Q: The target is a bacterial 23S rRNA (guanosine-2'-O-)-methyltransferase: MKTEILFGIHPVFEALRAARRNFFEIYIAKENALKRFEKMVAADSESYSIGQQLKQISVKNIQASELKSMAATEFHQGIGAKVSPYPLTDLSDILGSAESNPFLLLLDNVVDTHNLGALVRTGLCVGTHGIIIPKDRSALPTPAVSKASAGALEHVFLARVTNLVNTIKELRKKGVWIAGMDKSGDHSVFASDLTCPIGIVIGGEEKGLRPLVKKHCDFLMSIPQKGPVNSLNASVAGAVTMYEAFRQRGI

The starting binder is a nanobody, with both chains numbered sequentially: QVQLQESGGGLVQAGGSLRLSCAASGNLEDAAGEGWYRQAPGKEREFVASITWGGWTNYADSVKGRFTISRDNAKNTVYLQMNSLKPEDTAVYYCAVKIRGRGWPPESDYYWGQGTQVTVSS

Backbone model:
Amino acid sequence: MKTEILFGIHPVFEALRAARRNFFEIYIAKENALKRFEKMVAADSESYSIGQQLKQISVKNIQASELKSMAATEFHQGIGAKVSPYPLTDLSDILGSAESNPFLLLLDNVVDTHNLGALVRTGLCVGTHGIIIPKDRSALPTPAVSKASAGALEHVFLARVTNLVNTIKELRKKGVWIAGMDKSGDHSVFASDLTCPIGIVIGGEEKGLRPLVKKHCDFLMSIPQKGPVNSLNASVAGAVTMYEAFRQRGI
Amino acid sequence: QVQLQESGGGLVQAGGSLRLSCAASGNLEDAAGEGWYRQAPGKEREFVASITWGGWTNYADSVKGRFTISRDNAKNTVYLQMNSLKPEDTAVYYCAVKIRGRGWPPESDYYWGQGTQVTVSS
């Protein structure tokens, strides 16, 4: 049976709250981490349900060095959990569950753990129906990404697809507009209609969108900027764009 | 080029029902969604309902629960079932098809039908 080691207070808490993973064990390596975790549980609106889950999970006190070894990082904040693998979502299930115009995020060549974590966190905050990553040239939904997203990864619906271009073609056939973020885009994100069924494609920092991905977008958008620096960080560009869509869609 | 033919309009008493149809012909390769709009005398055209090829529907608040949009993909025909009709539903109803990749802003991507009159008497 495959397992993963979640680490950090928020990833462990949010995974419990989301209830999408089997918890085998919880590890406590610092007393203050336990206190912070317990305060978060007590303050949550579903504290009873989370408390019932916790009664069924083995909790082990271990040394910080043991948790470091298990999690392969020092940055565990004194808490970890042995859990089932991250539950990827089929794209068809993401689309089938959307009751309104879909709001999707597609990532092209986003390989950095921190950028993926930030994009996932923003995507959850703005109510995206799903986030799509390709199998190749992408950061994976690892415990490090869960940590970088402050546990938001545990809540989002994430689809992993073999071929991003083919997925774009399928989405377009279903009536989803595909808007690519590119500095060469003819349209400001602030002047673009983002209320339709939409998929926003975010490229990586080094190379942006691949040419073939760009070619299959319905239109390209840019974020206006001043000064000599030639581009925004990918996660910042994604956040600005996602929040403009969020604003237009009536939130 | 896309051509749209609406049918099913007419006169009906309040509380009654009508079913509008919109048959689309021509090159629909780039079509992504279809919808109904309406325009009452002296008012601006307003959104009524839309449906995508993937089946996502959207409705104006004023018609939610009373109107149902559906699509027969084999016939390239969109239907608007209008139940519990009210006098304020009186308008010319237009079918529209949105074609992806045809200019900006999005409104320029529409082909429109000629409209069909719906009159709801009290």
């Amino acid at each position: 049976m495959k397992t993963e080691i979640l680490f950090g207070i928020h990833p462990v808490f949010e995974a419990l709250r989301a209830a999408r993973r089997n918890f085998f064990e919880i590890y406590i390596a610092k007393e203050n981490a336990l206190k912070r975790f317990e305060k978060m549980v007590a303050a949550d609106s579903e504290s009873y349900s989370i408390g019932q889950q916790l009664k069924q999970i083995s909790v082990k006190n271990i040394q910080a060095s043991e948790l470091k070894s298990m999690a392969a990082t020092e940055f565990h904040q004194g808490i970890g959990a042995k859990v089932s693998p991250y539950p990827l979502t089929d794209l068809s299930d993401i689309l089938g569950s959307a009751e309104s115009n879909p709001f999707l995020l597609l990532l092209d060549n986003v390989v950095d753990t921190h950028n993926l974590g930030a994009l996932v966190r923003t995507g959850l905050c703005v109510g995206t129906h799903g986030i799509i990553i390709p199998k190749d040239r992408s950061a994976l939904p690892t415990p490090a990404v869960s940590k970088a997203s402050a546990g938001a990864l545990e809540h989002v619906f994430l689809a992993r697809v073999t071929n991003l271009v083919n997925t774009i073609k399928e989405l377009r056939k279903k009536g989803v507009w595909i808007a690519g973020m590119d500095k060469s885009g003819d349209h400001s994100v602030f002047a673009s209609d983002l209320t339709c069924p939409i998929g926003i494609v975010i490229g990586g920092e080094e190379k942006g969108l691949r040419p073939l991905v760009k070619k299959h977008c319905d239109f390209l958008m840019s974020i206006p900027q001043k000064g000599p620096v030639n581009s925004l960080n990918a996660s910042v560009a994604g956040a600005v764009t996602m929040y403009e869509a969020f604003r237009q869609r009536g939130i | 080029q896309v051509q749209l033919q609406e049918s099913g309009g007419g006169l009906v008493q309040a509380g009654g029902s009508l079913r509008l149809s919109c048959a689309a012909s021509g090159n629909l390769e780039d079509a992504a969604g279809e919808g109904w709009y309406r325009q009452a005398p002296g008012k601006e055209r307003e959104f009524v309902a839309s449906i995508t090829w993937g089946g996502w529907t959207n409705y104006a608040d004023s018609v939610k629960g009373r109107f149902t949009i559906s699509r027969d993909n084999a016939k390239n025909t969109v239907y608007l079932q209008m139940n519990s009709l009210k006098p304020e539903d009186t308008a010319v109803y237009y079918c529209a098809v949105k074609i992806r990749g045809r200019g900006w802003p999005p409104e320029s991507d529409y082909y429109w039908g000629q409209g069909t009159q719906v009159t709801v008497s009290s």

A: All structures and outcomes here are computed predictions, not measurements.

Q: Binder Lys98 lies against target Trp177. Binder Arg100 touches that ring too, salt-bridges to target Asp218 and hydrogen-bonds to the backbone of Arg172 and Val176. True or false: Lys98→Phe/Arg100→Glu changes binding very little.

A: False; predicted binding deteriorates, and the starting design remains the reference. The mutant has no reliable docking position. Glutamate may be repelled by target Asp218, but the two mutations' effects cannot be separated.

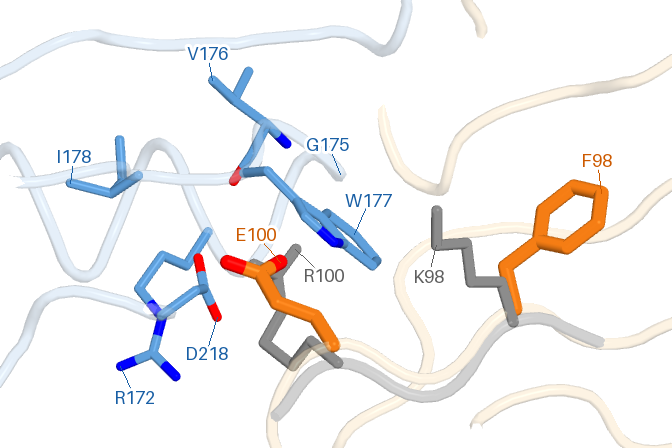
Lys98→Phe/Arg100→Glu overlaid on the reference pose, with old side chains gray, new ones orange and target residues, including Trp177 and Asp218, blue. Dashes in these pictures mark polar contacts in a single prediction; the description keeps to bonds found in a majority of the models.

Q: In CDR3, binder Trp104 rests against target His187, Ser192 and Phe219. How would binding shift with Trp104→Ser?

A: It is predicted to strengthen, and this becomes the reference. Serine makes no lasting contact, so the benefit may come from relieving the loop of a bulky ring.

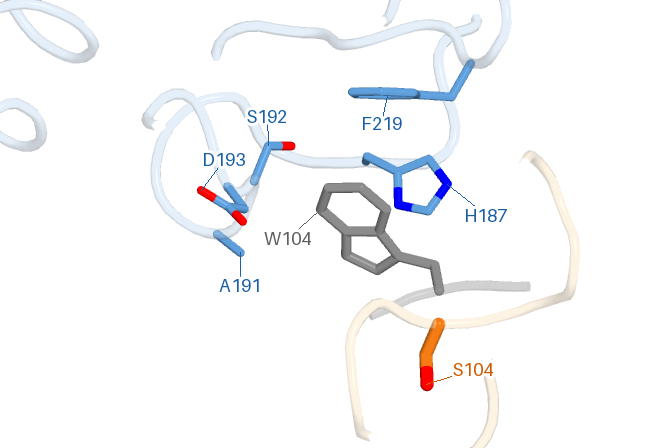
Trp104→Ser beside target His187, Ser192 and Phe219.

Q: Binder Gly101 only grazes target Trp177. What's the binding outcome of Gly101→Arg?

A: A predicted improvement, which is carried forward. Arginine finds no steady partner, but binder Pro105 now lies against target Phe219. Replacing a flexible glycine may help shape CDR3.

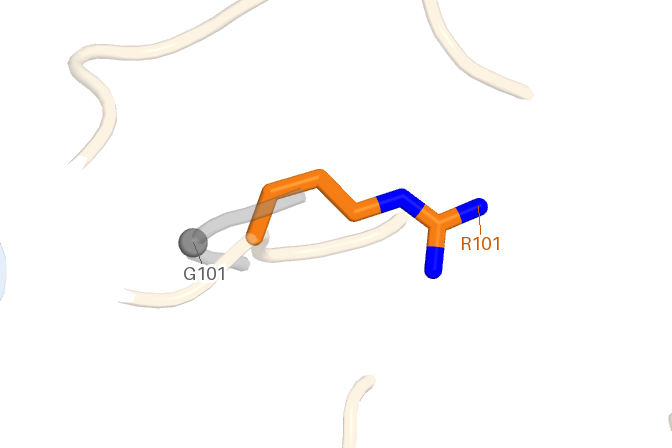
Gly101→Arg, with no target residue close enough to draw.

Q: Binder Thr52 brushes target Lys174, Gly175 and Pro197, while binder Pro106 nestles against target Trp177, Cys196 and Phe219. What does Thr52→Lys/Pro106→Tyr do to affinity?

A: It lowers predicted affinity sharply, so the reference stays. No dependable complex emerges. Tyrosine may not fit where the compact proline sits, and lysine may be repelled by target Lys174; either could be responsible.

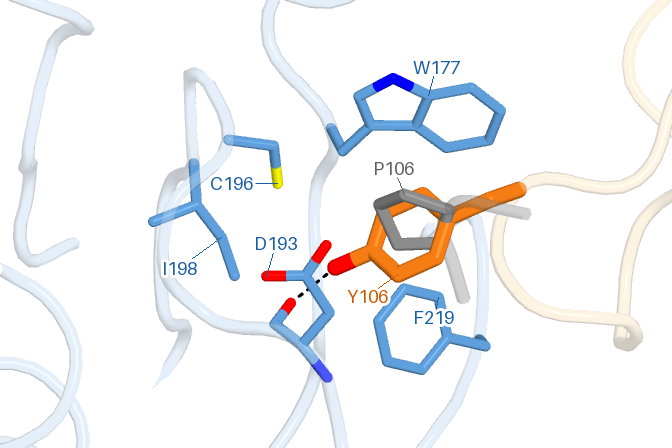
Pro106→Tyr beside target Trp177, Cys196 and Phe219.

Q: Binder Asp30, in CDR1, has no consistent target contact. Does Asp30→Asn favour or disfavour binding?

A: Neither, by prediction, and it is not kept. Asparagine also finds no partner, which suggests that this charge matters little to the interface.

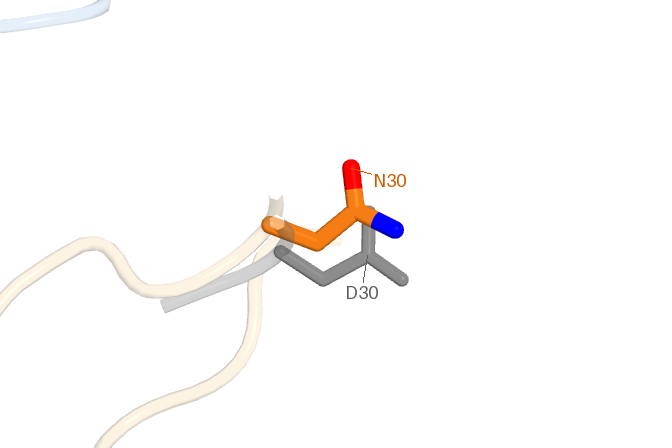
Asp30→Asn, with no target residue within drawing range.

Q: In CDR2, binder Thr57 skims target Glu99 and Ser100. How does Thr57→Ser alter recognition of the target?

A: Modelled recognition is essentially unchanged, and threonine stays. Serine loses those glancing contacts, so they probably contribute little.

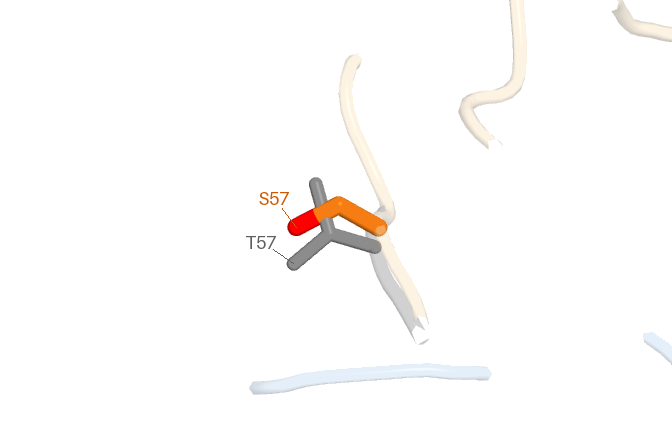
Thr57→Ser, with no target residue near enough to show.

Q: The backbone of binder Gly103 hydrogen-bonds to target His187 and to the backbone of Asp218. True or false: Gly103→Lys changes binding very little.

A: False; computed binding deteriorates, so glycine is retained. Both bonds give way to faint contacts, and binder Arg102 comes near the similarly charged target Arg172. Glycine probably permits a close backbone approach that a side chain hinders.

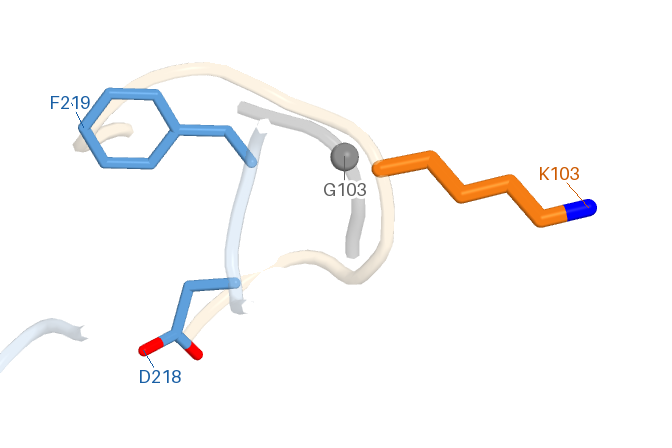
Gly103→Lys beside target Asp218 and Phe219.

Q: Binder Gly54, in CDR2, shares a backbone-to-backbone hydrogen bond with target Lys174. How would binding shift with Gly54→Trp?

A: It is expected to weaken greatly, and the reference stands. Tryptophan lies against target Leu95 and Lys174, but the backbone bond is gone. Binder Trp53 also loses its packing against target Lys174, and binder Asn58 its hydrogen bond to target Asn101. New contacts from binder Thr52 and Glu107, to target Pro197 and Asp193 respectively, do not compensate. The added side chain likely displaces CDR2.

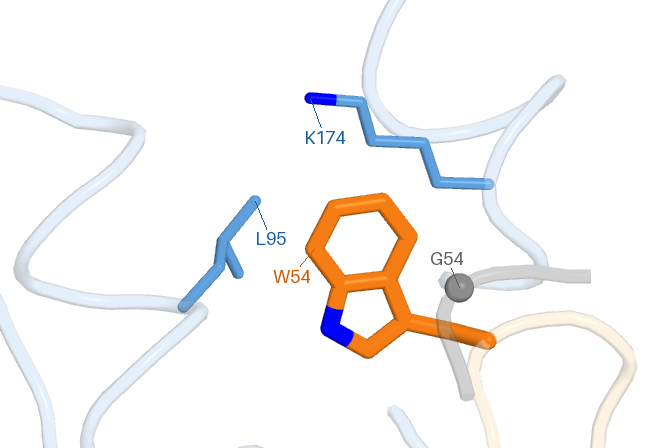
Gly54→Trp beside target Leu95 and Lys174.

Q: Binder Trp56 covers target Leu95, Ala98, Ser100, Pro102, Lys174 and Val176, and hydrogen-bonds to the Leu95 backbone. Binder Pro105 meets target His187 and Phe219. What's the outcome of Trp56→Tyr/Pro105→Ile?

A: A large reduction in predicted binding; neither mutation is kept. The binder cannot be placed with confidence. Tyrosine may cover the broad patch less well, and isoleucine may loosen CDR3, but this pair does not apportion the loss.

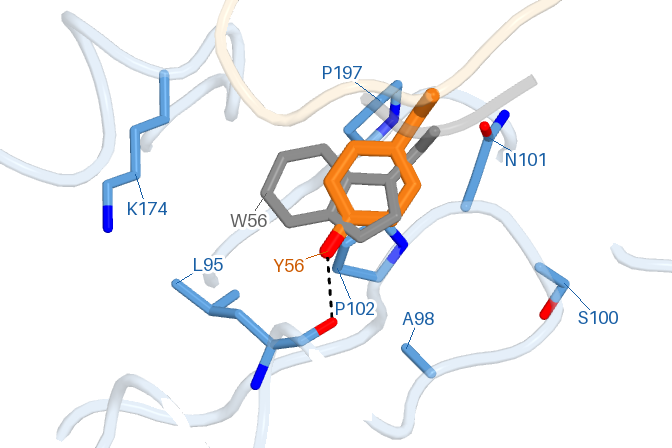
Trp56→Tyr beside target Leu95, Pro102 and Lys174.

Q: Binder Arg100 still touches target Trp177, pairs with Asp218 and bonds to the backbone of Arg172 and Val176. What does Arg100→Phe do to affinity?

A: It lowers predicted affinity steeply, so arginine stays. No convincing binding mode appears. Phenylalanine's side chain cannot form hydrogen bonds, which probably leaves the target's polar groups here unsatisfied.

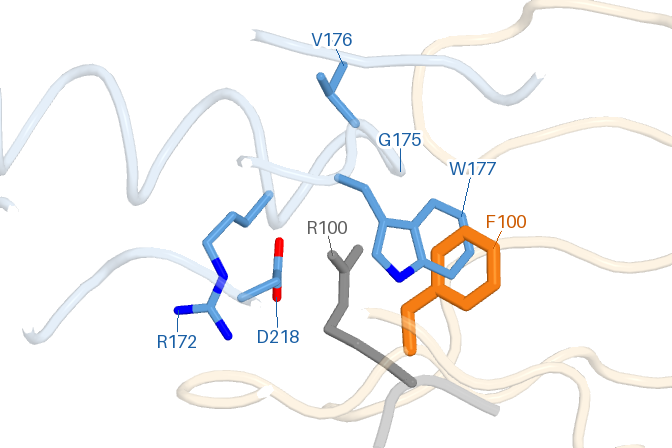
Arg100→Phe overlaid on the reference pose, beside target Arg172, Trp177 and Asp218.

Q: Binder Arg100 has that polar network, and binder Pro106 sits against target Trp177, Cys196 and Phe219. Does Arg100→Phe/Pro106→Val favour or disfavour binding?

A: It strongly disfavours modelled binding and is dropped. Docking is again uncertain. Phenylalanine alone already causes a large loss, so this says little about valine.

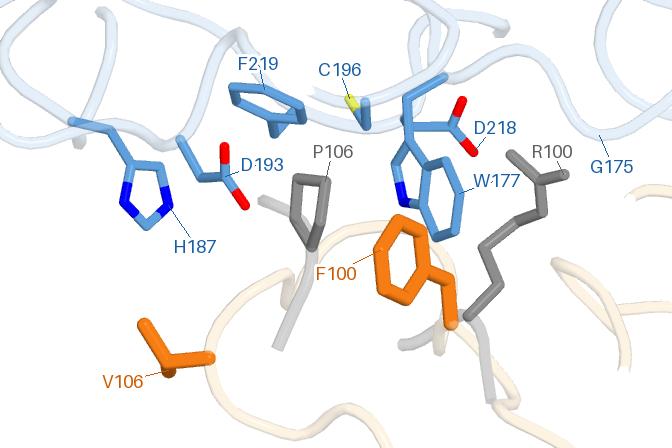
Arg100→Phe/Pro106→Val overlaid on the reference pose, beside target Trp177, Asp218 and Phe219.

Q: Binder Trp53 leans on target Lys174, while binder Arg100 links target Arg172, Val176 and Asp218. How does Trp53→Arg/Arg100→Phe alter recognition?

A: Predicted recognition worsens greatly, leaving the reference unchanged. There is no trustworthy pose to inspect. Arginine near target Lys174 could add repulsion, but phenylalanine may explain the result by itself.

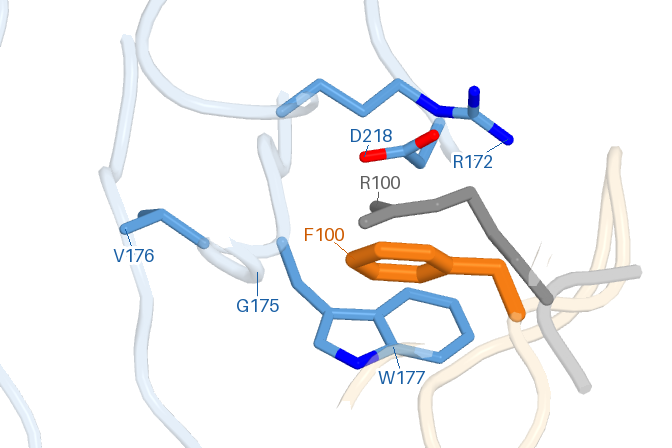
Arg100→Phe beside target Arg172, Trp177 and Asp218.

Q: Binder Arg100 keeps the same partners, and binder Ser104 only brushes target Trp177, His187, Asp218 and Phe219. True or false: Arg100→His/Ser104→Val changes binding very little.

A: False; predicted binding improves, and both mutations enter the reference. Histidine lies against target Arg172, Trp177 and Asp218, hydrogen-bonding to Asp218 and the Arg172 backbone. Valine's backbone bonds to that of target Asp218. Binder Thr52 and Arg102 gain packing against target Gly175 and Lys215 respectively, though binder Trp56 loses its hydrogen bond to target Leu95.

Histidine may preserve polar bonding with less positive charge beside target Arg172, while branched valine may favour an extended backbone. This mutant alone cannot divide the credit.

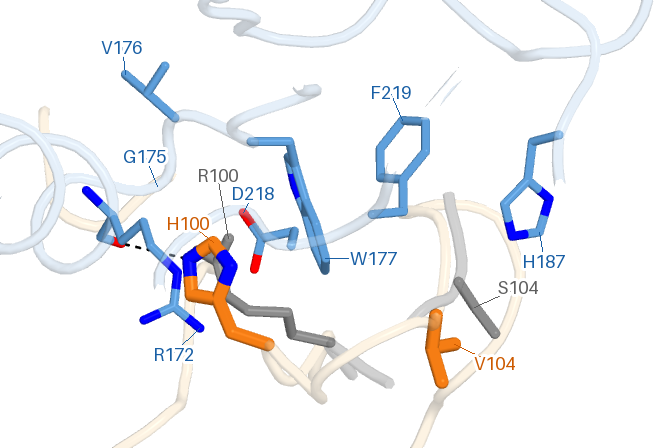
Arg100→His/Ser104→Val beside target Arg172, Trp177, Asp218 and Phe219.

Q: Binder Pro105 rests on target His187 and Phe219. How would binding shift with Pro105→Ile?

A: It is predicted to weaken, so proline stays. Isoleucine keeps only the His187 contact, and binder Val104 loses its backbone bond to target Asp218. Proline's ring may hold this stretch in a favourable shape.

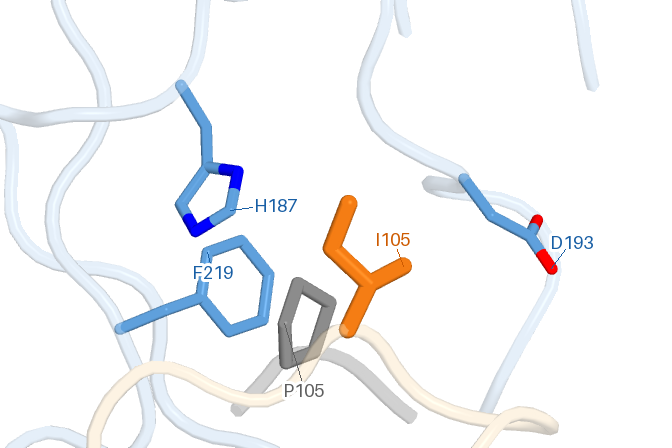
Pro105→Ile beside target His187, Asp193 and Phe219.

Q: Binder Val104 bonds to the backbone of target Asp218, and binder Pro105 touches target His187 and Phe219. What's the outcome of Val104→Ser/Pro105→Ile?

A: A reduction in computed binding, and the pair is set aside. Both new residues preserve those contacts, although binder Ala32 loses its packing against target Trp177. The contacts at the mutated positions do not explain the decline.

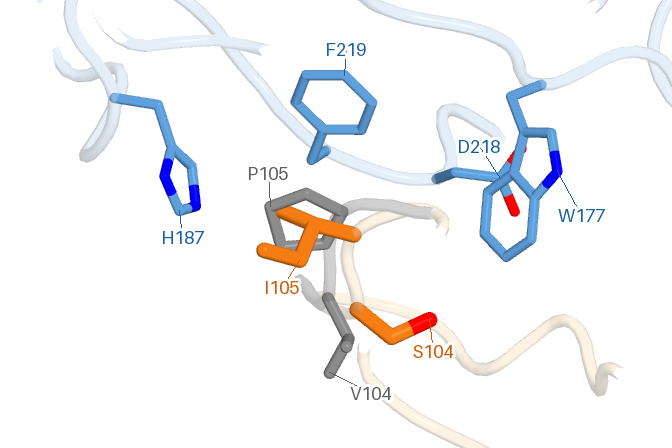
Val104→Ser/Pro105→Ile beside target His187, Asp218 and Phe219.

Q: Binder Gly54 and Gly103 bond backbone to backbone with target Lys174 and Asp218 respectively. What does Gly54→Ala/Gly103→Tyr do to affinity?

A: It lowers predicted affinity greatly, and both glycines remain. The two bonds disappear: alanine just grazes target Lys174, and tyrosine skims target Arg172, Cys217 and Asp218. Binder Thr52 and Trp56 lose packing against target Gly175 and Lys174 respectively, and binder His100 loses its bond to target Arg172. Side chains may obstruct both close approaches, though their separate costs are unknown.

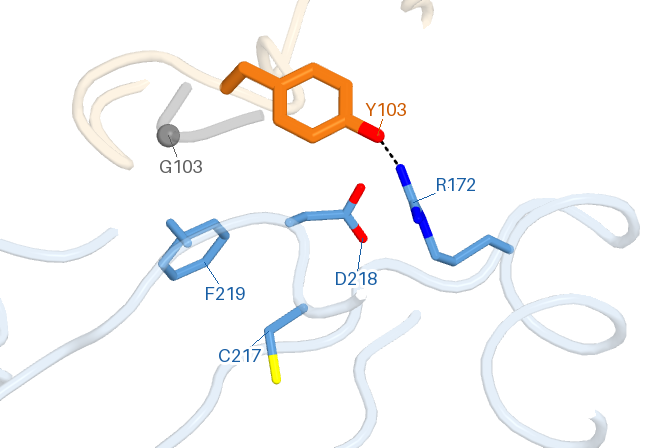
Gly103→Tyr beside target Arg172, Cys217 and Asp218.

Q: Binder Val104 has its backbone bond to target Asp218. Does Val104→Ser alone favour or disfavour binding?

A: It disfavours predicted binding, so valine stays. Serine loses the bond and makes only slight contact with target Asp218 and Phe219. Valine therefore contributes in its own right alongside binder His100, perhaps by positioning the backbone.

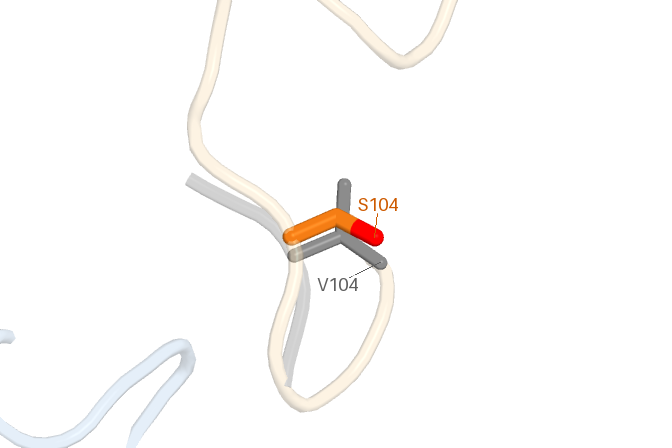
Val104→Ser, with no target residue close enough to draw.

Q: Which design is best overall?

A: The one carrying Arg100→His/Gly101→Arg/Trp104→Val. It is predicted to bind far better than the start, with a confidently modelled interface: QVQLQESGGGLVQAGGSLRLSCAASGNLEDAAGEGWYRQAPGKEREFVASITWGGWTNYADSVKGRFTISRDNAKNTVYLQMNSLKPEDTAVYYCAVKIHRRGVPPESDYYWGQGTQVTVSS

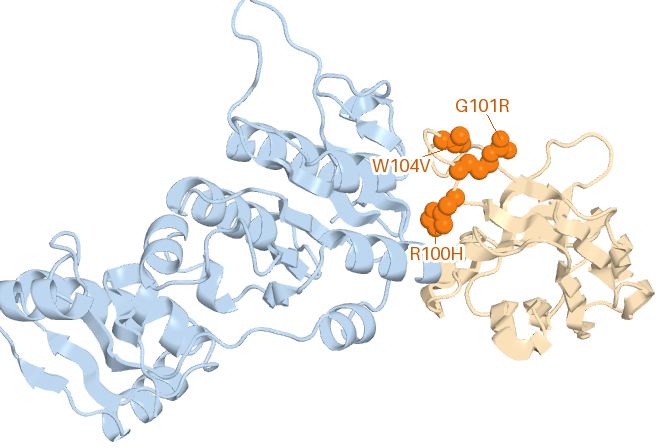
The whole final complex, with the target pale blue, the binder pale orange and the side chains of Arg100→His/Gly101→Arg/Trp104→Val as orange spheres.

Q: What does this target want from a binder?

A: The predictions favour close backbone pairing surrounded by snug packing. In CDR2, binder Gly54 and Thr52 bond to the backbone of target Lys174, while the binder's aromatic Trp53 and Trp56 lie against that residue. Trp56 also covers target Leu95, Pro102 and Val176.

In CDR3, binder position 100 suits a hydrogen-bond donor, such as histidine or arginine, that reaches target Asp218 and the Arg172 backbone. Binder Gly103 and Val104 pair with the backbone of target Asp218, and valine appears a better choice there than serine or bulky tryptophan. The binder's compact Pro105 and Pro106 cover the target's His187, Trp177 and Phe219 rings, with binder Ala32 and Lys98 also meeting Trp177. Arginine is favoured over glycine at binder position 101, apparently indirectly.

The predictions argue against bulk at binder Gly54 or Gly103, phenylalanine at 100 and isoleucine at 105. Replacements of binder Thr52, Trp53, Trp56, Lys98 and Pro106 appear only in losing pairs, so their individual preferences remain uncertain. Conservative changes at binder positions 30 and 57 make little predicted difference.